# Nanobody substitutions against a VapC family toxin

A phenylalanine on a helix, flanked by a proline-bearing loop and an arginine, marked the site that this 120-residue nanobody was modelled to cover. The target was a type II toxin-antitoxin system VapC family toxin from a Planctomycetaceae bacterium. All structures and effects on binding described here came from computational prediction, and none from laboratory measurement.

Target sequence: MSGSPPVGDPGAHVTPSAPSAPSALPQILVPDACMGVKWFVPETDAADARRLLAPRFSLHVPTSFFTESASVLQRKVAVDGTLSEADGLAAFQLLRTVPVTVHPTTPLLEAASRIGVRYRRPVYDSLYLVLASSLGGRVVTADKRLYHGAHGGPLDFLVLWVTDPL

Starting nanobody sequence: EVQLAESGGGLVEPGGSLRLSCAASGRFIRVFIMGWGRQAPGKQRELVATILSKSNTDYVDSVKGRFTISRDNAKNTVYLQMNSLKPEDTAVYYCNAFTRTEGGQFEDSWGQGTQVTVSS

Predicted starting complex, target first:
């Protein structure tokens, strides 16, 4: 047992304890850029997306998550006109403060390319799937292309829709 | 942490109007986004309207054109003007606020709810 710093209860040696129920371990989730944007911009299913911010989840993203999130926000500001420039900048700044574990993209690229070719998926979508697979976690998305590209096929176990039970 | 106090619910005839309000209070909490959700018996709660700013709002399709969300930042208060009410709008309406704690965590808070009943 190592882990949380105990207050006033020095650990014996870590007694390996059988986990009582699955809630003892943090659940690993890999949000895509559309989920990150939904945390800070009024959109459909935003409240469901915010569930990922609960402390029981361990959030992991590839470095490219931030580039993609900036692109989504830029489109809302400059193309769709649904978000002011000031609100778009503020949303991106808040997104950078979310406690996520960031994984370098380069080590994931060979597996992501192989997945993309085999299952006809874009490399950026495949990066999320490969990261989730390597960590024993799941991608959470509101992007229908990413979701339906994996749901119902061999990669089904890796994806959750934004409104699915967590 | 934020406390949310809803008001304005009640009984109204079809086609009528109600205005809901909700004040957020608390110390050391910043409120970024406010909104309204609703829950009909036997259904999941759904977020029906949200507001970041005067020019940045979102509504579910079933209420577009009938409901208007607005916000008074000086009072940390959100309003929902509900016009052309229908029996299917009957639900408990909950105030929602997305806040950041002093520890840097984000919290999605909900009020206790106010009943809206639309019946002939």
């Amino acid at each position: 047992m190592s882990g949380s710093p105990p207050v006033g209860d020095p650990g014996a040696h870590v007694t390996p304890s059988a986990p009582s129920a699955p809630s003892a371990l943090p659940q690993i989730l890999v949000p895509d850029a559309c989920m990150g944007v939904k945390w800070f911009v009024p959109e459909t299913d935003a409240a469901d997306a915010r569930r990922l911010l609960a402390p029981r989840f361990s959030l992991h993203v590839p470095t490219s998550f931030f580039t993609e999130s900036a692109s989504v926000l830029q489109r809302k500001v400059a193309v769709d006109g649904t978000l002011s420039e000031a609100d778009g900048l503020a949303a991106f700044q808040l997104l950078r403060t979310v406690p996520v574990t960031v994984h370098p993209t380069t080590p994931l690229l060979e597996a992501a390319s192989r997945i993309g070719v085999r299952y006809r998926r874009p490399v950026y979508d495949s990066l999320y799937l490969v990261l989730a697979s390597s960590l024993g976690g799941r991608v959470v998305t509101a992007d229908k292309r990413l979701y339906h590209g994996a749901h119902g096929g061999p990669l089904d176990f890796l994806v959750l829709w934004v409104t699915d039970p967590l | 942490e934020v406390q949310l106090a809803e008001s304005g619910g009640g009984l109204v005839e079809p086609g009528g109007s109600l205005r809901l309000s909700c004040a957020a209070s608390g110390r050391f909490i910043r409120v970024f986004i406010m909104g309204w959700g609703r829950q009909a018996p036997g259904k999941q709660r759904e977020l029906v309207a949200t507001i970041l700013s005067k020019s940045n709002t979102d509504y579910v399709d079933s209420v577009k054109g009938r409901f208007t969300i607005s916000r008074d930042n000086a009072k940390n208060t959100v309003y929902l003007q509900m016009n052309s009410l229908k029996p299917e709008d009957t639900a408990v309406y909950y105030c929602n606020a997305f806040t950041r704690t002093e520890g840097g965590q984000f919290e999605d808070s909900w009020g206790q709810g106010t009943q809206v009943t639309v019946s002939s």

Residues are numbered sequentially along each chain, without an antibody numbering scheme. At the start, the binder's CDR1 lay against target Phe40 and Leu94, CDR2 around Pro42 and Asp87, and CDR3 over Phe40, Arg50 and Leu53. Each variant was made from and compared with the parent sequence, meaning the best design up to that point. Substitutions were all in the binder and were discarded unless noted as kept.

1. L52F replaced a CDR2 leucine that rested against target Pro42 and Asp87. With L52F, the predicted hold of the binder on the target loosened. The variant could not be placed reliably, so its contacts were unknown. An aromatic ring may have been too bulky for the space between those residues.

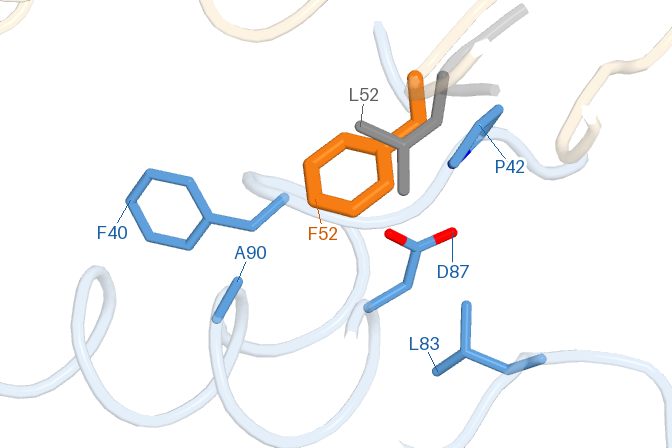
L52F, with the old side chain in gray, the new one in orange, and target residues including Pro42 and Asp87 in blue. In every panel, a dashed line is a polar contact in that particular model; the text goes by what most predictions agree on, which may be fewer bonds.

2. N56L/D58A changed two CDR2 residues that touched target Pro42: Asn56 also hydrogen-bonded to the target's Thr82 backbone, and Asp58 also met its Glu43. The computed effect on binding was detrimental. No dependable arrangement of the complex emerged. Leucine cannot form a side-chain hydrogen bond and alanine offers little surface, so either could have contributed.

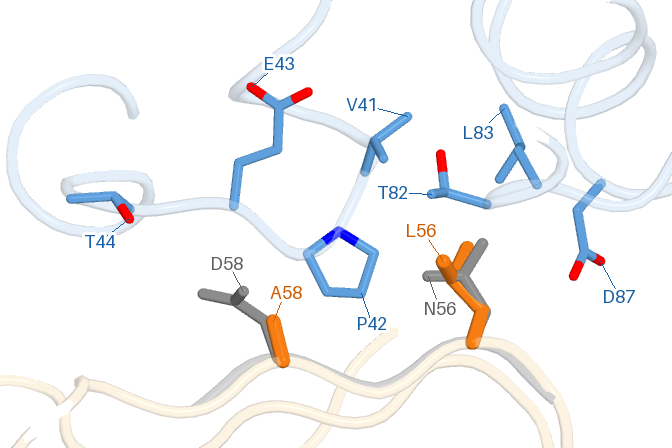
N56L/D58A laid onto the earlier design's pose, near target Pro42, Glu43 and Thr82.

3. F32I exchanged a CDR1 phenylalanine that leaned on target Leu94. Following F32I, the binder was predicted to bind far more strongly, and this variant became the parent sequence. Ile32 touched both Phe40 and Leu94 of the target, and binder Arg100 gained contact with target Thr97. The compact, branched side chain probably fitted this hydrophobic patch better than the ring had.

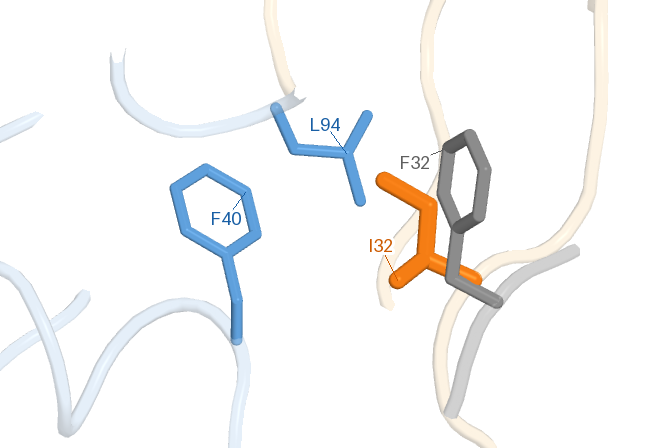
F32I beside target Phe40 and Leu94.

4. N56L/F98L altered Asn56, which in this parent lay against target Leu83 and Asp87, and CDR3 Phe98, which spanned target Phe40, Arg50 and Leu53. The expected effect was weaker binding. Leu56 added target Val41 and Pro42, but Leu98 fell short of Leu53, and the two contacts gained with F32I disappeared. Losing the ring's reach may have outweighed the extra CDR2 packing, though the substitutions were not separated.

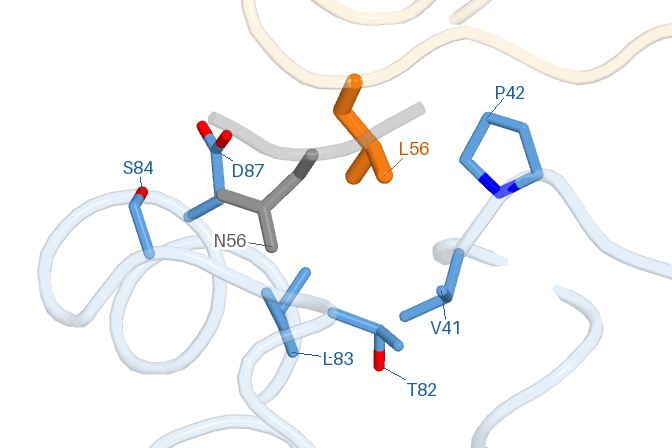
N56L among target Val41, Pro42, Leu83 and Asp87.

5. F98W/D108P replaced the same phenylalanine together with CDR3 Asp108, which formed a salt bridge with target Arg50. The modelled outcome for engagement of the target was a large loss. The binder's position was too uncertain to assign contacts. Proline removes the charge and constrains the backbone, while tryptophan needs more room, and either might have disturbed CDR3.

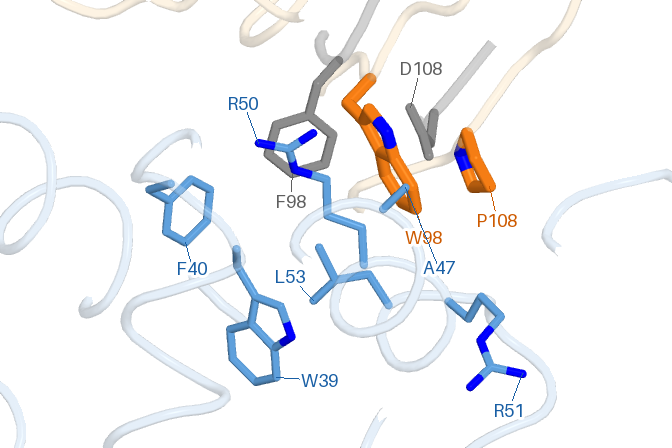
F98W/D108P near target Phe40, Arg50 and Leu53.

6. I33F/D58T changed CDR1 Ile33, which sat on target Phe40, and Asp58, which adjoined target Pro42 and Glu43. With this pair, the binder's computed grip slackened. Phe33 met target Arg50 instead of Phe40, Thr58 only grazed Pro42, and binder Asn56 lost target Leu83. Thinner packing in both loops was a plausible cause.

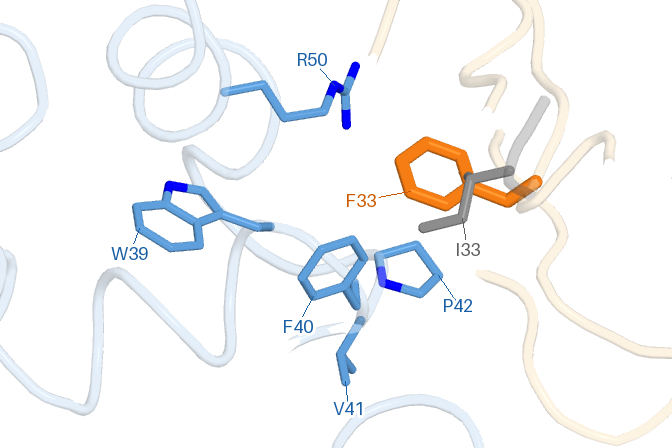
I33F with target Phe40, Val41 and Arg50.

7. N96H/F98Y replaced CDR3 Asn96, hydrogen-bonded to target Arg50, and Phe98, which covered target Phe40, Arg50 and Leu53. The predicted effect on binding was strongly detrimental. There was no trustworthy pose to inspect. Both replacements are larger than the originals, so crowding around the arginine was one possibility.

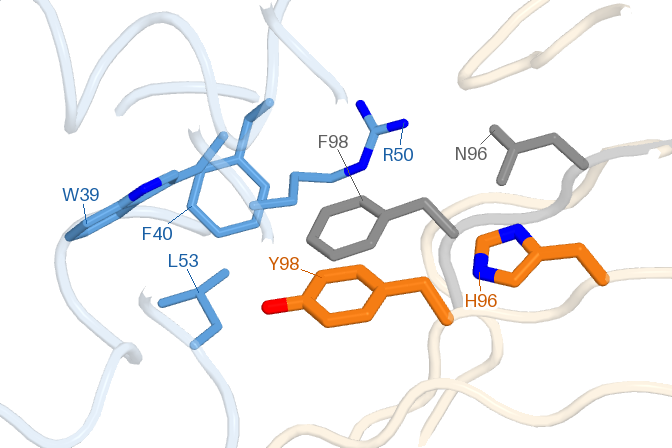
N96H/F98Y near target Trp39, Phe40, Arg50 and Leu53.

8. T50M/Q105R changed two residues with only glancing contacts, CDR2 Thr50 at target Pro42 and CDR3 Gln105 at target Pro55. Following these substitutions, the modelled binder bound more strongly, and both were kept. Met50 reached across target Pro42, Glu43 and Ala46, and binder framework Leu47 met target Ala47. Arg105 remained marginal, which suggested that the long, flexible methionine helped by filling unused space, although it was not tested alone.

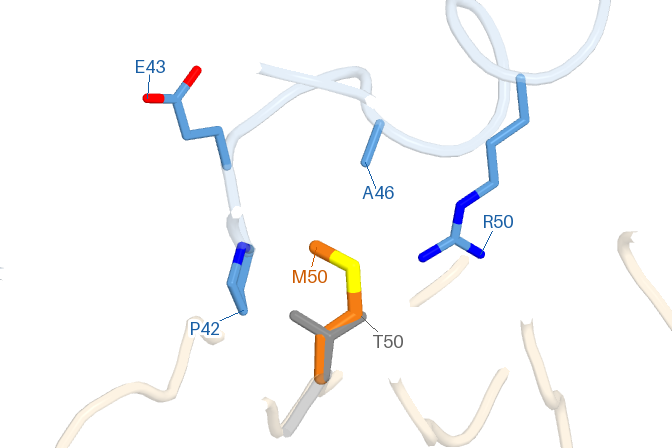
T50M beside target Pro42, Glu43 and Ala46.

9. N56T/D58K replaced Asn56, now touching target Pro42 and hydrogen-bonded to the Thr82 backbone, and Asp58, also on Pro42. The expected effect was stronger binding, and both entered the parent sequence. Thr56 lay against target Pro42 and Leu83 and hydrogen-bonded to Asp87. Lys58 stayed on Pro42, while binder Phe106 lost target Leu53. Threonine's methyl and hydroxyl plausibly suited this mixed surface, and lysine may have relieved repulsion from target Glu43, though no salt bridge appeared.

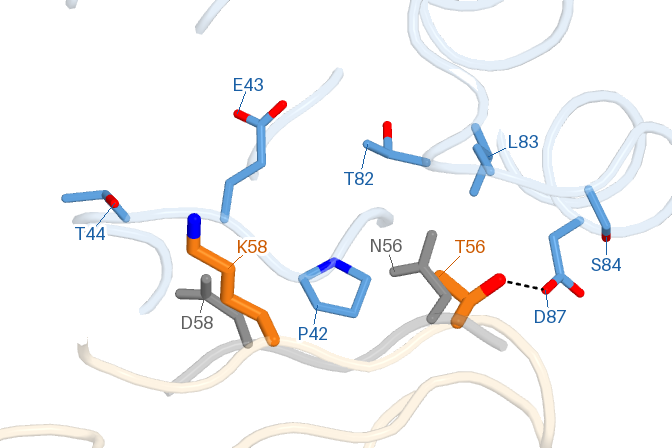
N56T/D58K with target Pro42, Glu43, Leu83 and Asp87.

10. I32T/I33L altered the two CDR1 isoleucines on target Phe40, the first also touching Leu94 and the second Val41. The predicted outcome for engagement was a large loss. Thr32 retained only Leu94, Leu33 traded Val41 for target Pro42, and binder Leu47 left target Ala47. A smaller, more polar residue beside a differently branched one probably covered Phe40 less well.

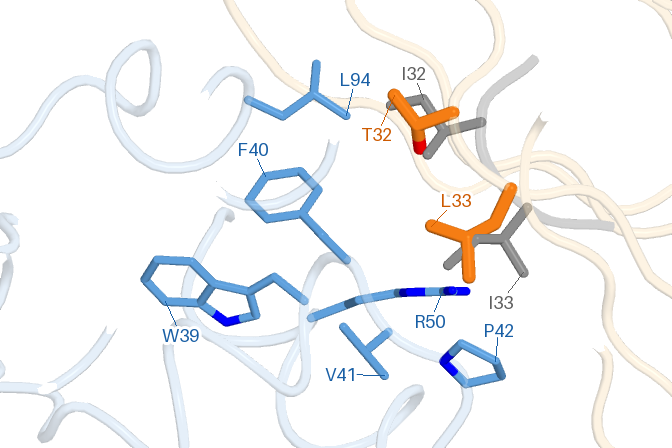
I32T/I33L around target Phe40, Val41, Pro42 and Leu94.

11. T56S removed one methyl group from the threonine that contacted target Pro42, Leu83 and Asp87. With T56S, the modelled hold on the target loosened greatly. Ser56 hydrogen-bonded to target Asp87 and the Ser84 backbone but no longer touched Pro42 or Leu83. This single substitution implied that the methyl's packing, or the conformational restraint of a branched side chain, mattered more than an extra hydrogen bond.

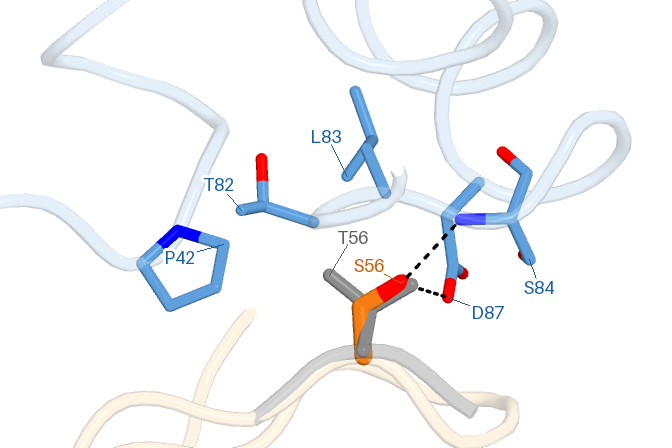
T56S, with the old binder laid onto the new pose, near target Pro42, Leu83, Ser84 and Asp87.

12. L52Y/S53I enlarged Leu52, on target Pro42 and Asp87, and its CDR2 neighbor Ser53, hydrogen-bonded to Asp87. The computed effect on binding was highly unfavorable. Tyr52 reached target Phe40, Val41 and Pro42, while Ile53 met Ala90, Ala91 and Leu94 and bonded to Asp87 through its backbone. However, binder Ile33, Leu47 and Met50 each lost a contact, suggesting that the added bulk unsettled existing packing.

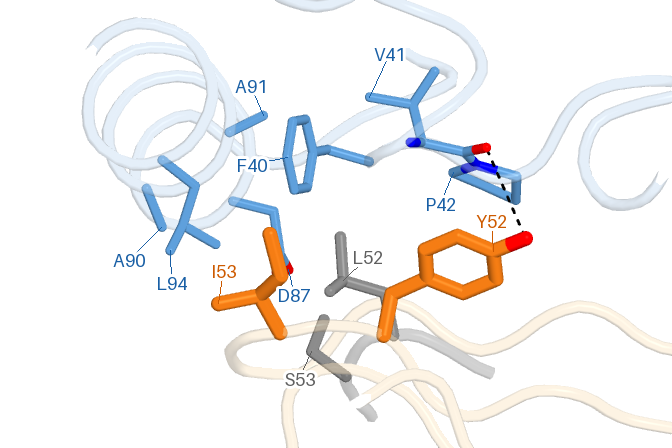
L52Y/S53I among target Val41, Pro42, Asp87, Ala90 and Leu94.

13. T56S/G104E again shortened the threonine at target Pro42, Leu83 and Asp87, and replaced a CDR3 glycine with no stable target contact. Following this pair, the binder was predicted to bind far more weakly. Ser56 kept Leu83 this time and bonded to target Ser84 and Asp87, but again missed Pro42, and binder Ser53 lost its hydrogen bond. Glu104 found no steady partner. Given variant 11, the serine could have sufficed to cause the loss.

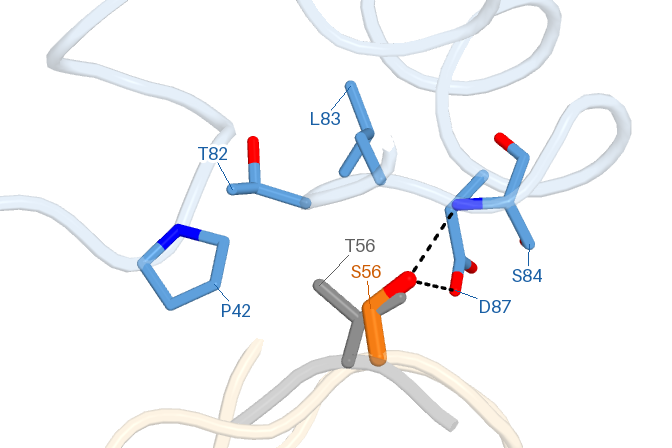
T56S beside target Pro42, Leu83, Ser84 and Asp87.

14. F106H/D108N changed CDR3 Phe106, lying on target Phe40 and Val98, and Asp108, paired with target Arg50. The expected effect was much weaker binding. His106 touched Phe40 and target Leu53 but not Val98. Asn108 made a hydrogen bond in place of the salt bridge, and binder Asn96 lost its bond to Arg50. Both the more polar ring and the missing charge may have been costly.

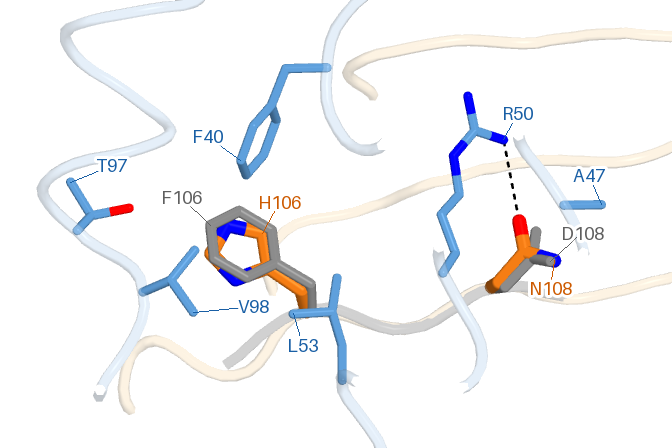
F106H/D108N, with the old binder laid onto the new pose, near target Phe40, Arg50 and Val98.

15. L52I/R105I replaced Leu52, against target Pro42 and Asp87, and Arg105, which had no persistent contact. The computed outcome for engagement was a large loss. Ile52 kept the same partners and Ile105 stayed unengaged, so their own contacts did not explain it. Elsewhere, binder Phe106 regained target Leu53, while binder Ile33 and Leu47 lost target Val41 and Ala47 respectively, perhaps reflecting altered seating.

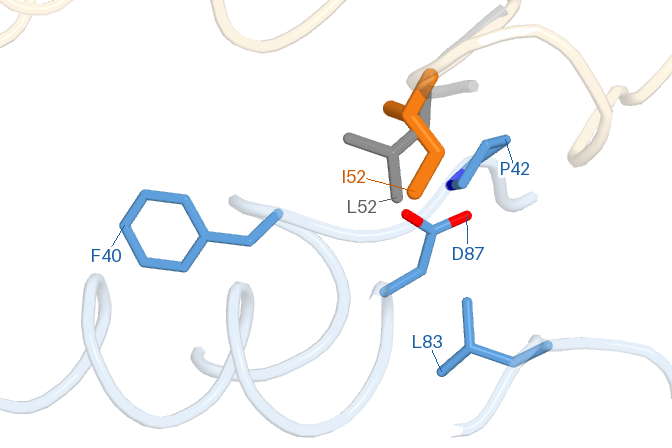
L52I with target Phe40, Pro42, Leu83 and Asp87.

16. G104S/F106Y changed the unengaged Gly104 and added a hydroxyl to Phe106, which rested on target Phe40 and Val98. With these substitutions, the predicted hold loosened sharply. Tyr106 added target Leu53 and a hydrogen bond to Thr97, and Ser104 brushed Thr97 and Pro99. Binder Ile33, Leu47 and Met50 each gave up a contact, so accommodating the altered CDR3 may have compromised the fit elsewhere.

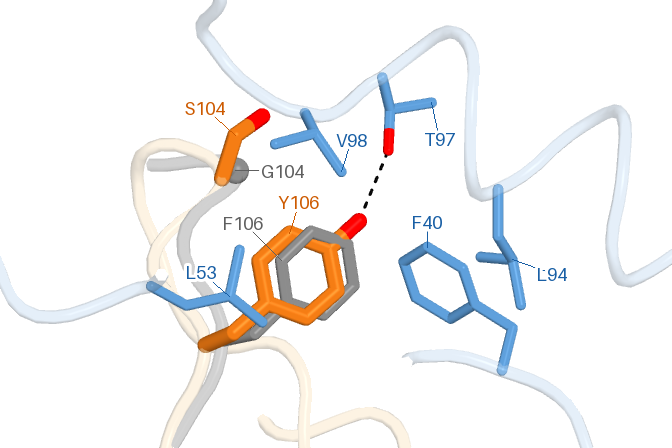
G104S/F106Y near target Phe40, Leu53, Thr97 and Val98.

17. I32L/F98Q altered Ile32, on target Phe40 and Leu94, and Phe98, on target Phe40, Arg50 and Leu53. The modelled effect on binding was severely detrimental. Leu32 preserved both contacts, whereas Gln98 hydrogen-bonded to the target's Trp39 backbone and lost Leu53. Putting a polar amide in place of the ring seemed the likelier cause, although a cost from Leu32 could not be excluded.

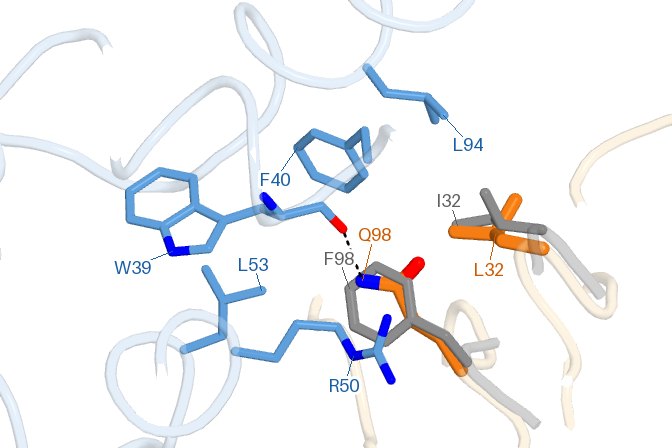
I32L/F98Q among target Trp39, Phe40, Leu53 and Leu94.

18. S53Y/F98D replaced the serine bonded to target Asp87 and the phenylalanine spanning target Phe40, Arg50 and Leu53. Following this pair, predicted binding was far weaker. The binder shifted, with Asp98 forming a salt bridge to Arg50 and Tyr53 bonding to Asp87 through its backbone. Neither Asp98 nor binder Ile33 packed against Phe40, so the new charge pair apparently could not compensate for lost hydrophobic contact.

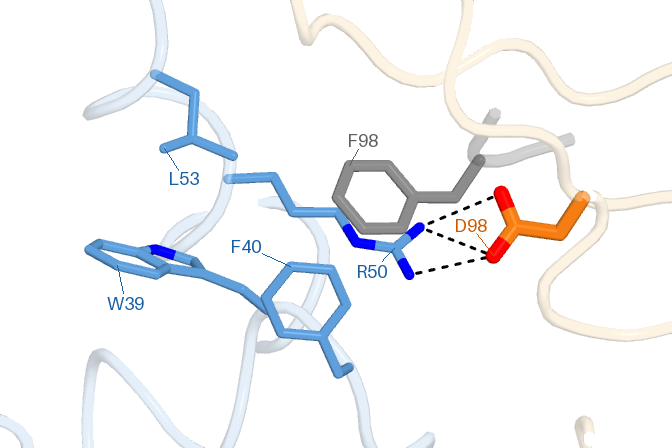
F98D beside target Phe40, Arg50 and Leu53.

The best design was variant 9, which carried F32I/T50M/N56T/D58K/Q105R. It was predicted to bind far better than the starting nanobody, with a confidently modelled interface.

Final sequence: EVQLAESGGGLVEPGGSLRLSCAASGRFIRVIIMGWGRQAPGKQRELVAMILSKSTTKYVDSVKGRFTISRDNAKNTVYLQMNSLKPEDTAVYYCNAFTRTEGGRFEDSWGQGTQVTVSS

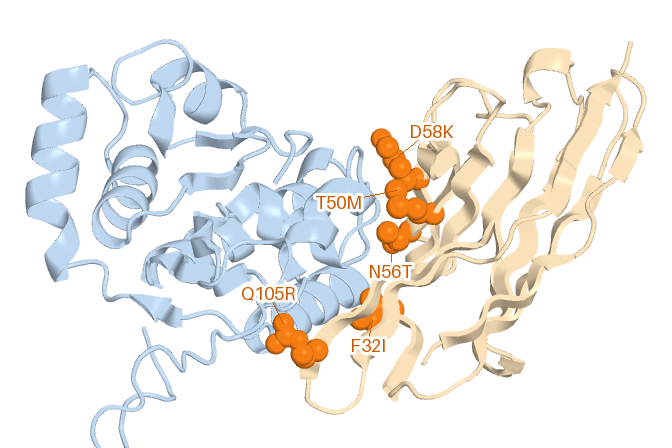
The whole final complex, with the target in pale blue, the binder in pale orange, and side chains that differ from the start as orange spheres.

Overall, the predictions favored surrounding target Phe40 with hydrophobic side chains: isoleucines at binder positions 32 and 33, and phenylalanines at 98 and 106. Around target Pro42, they favored binder Met50, Leu52, Thr56 and Lys58. The preferred polar anchors were binder Ser53 and Thr56 for target Asp87, and binder Asn96 and the negatively charged Asp108 for target Arg50. Single substitutions supported the choices at 32, 52 and 56, while the others rested on paired changes.

The predictions disfavored aromatic bulk at binder position 52 and serine at 56, along with every variant that enlarged Ser53 or replaced Ile33, Phe98, Phe106 or Asp108. Added hydrogen bonds or salt bridges often accompanied weaker predicted binding when existing packing was lost, so the models favored preserving the close fit around target Phe40 and Pro42 over adding polar contacts.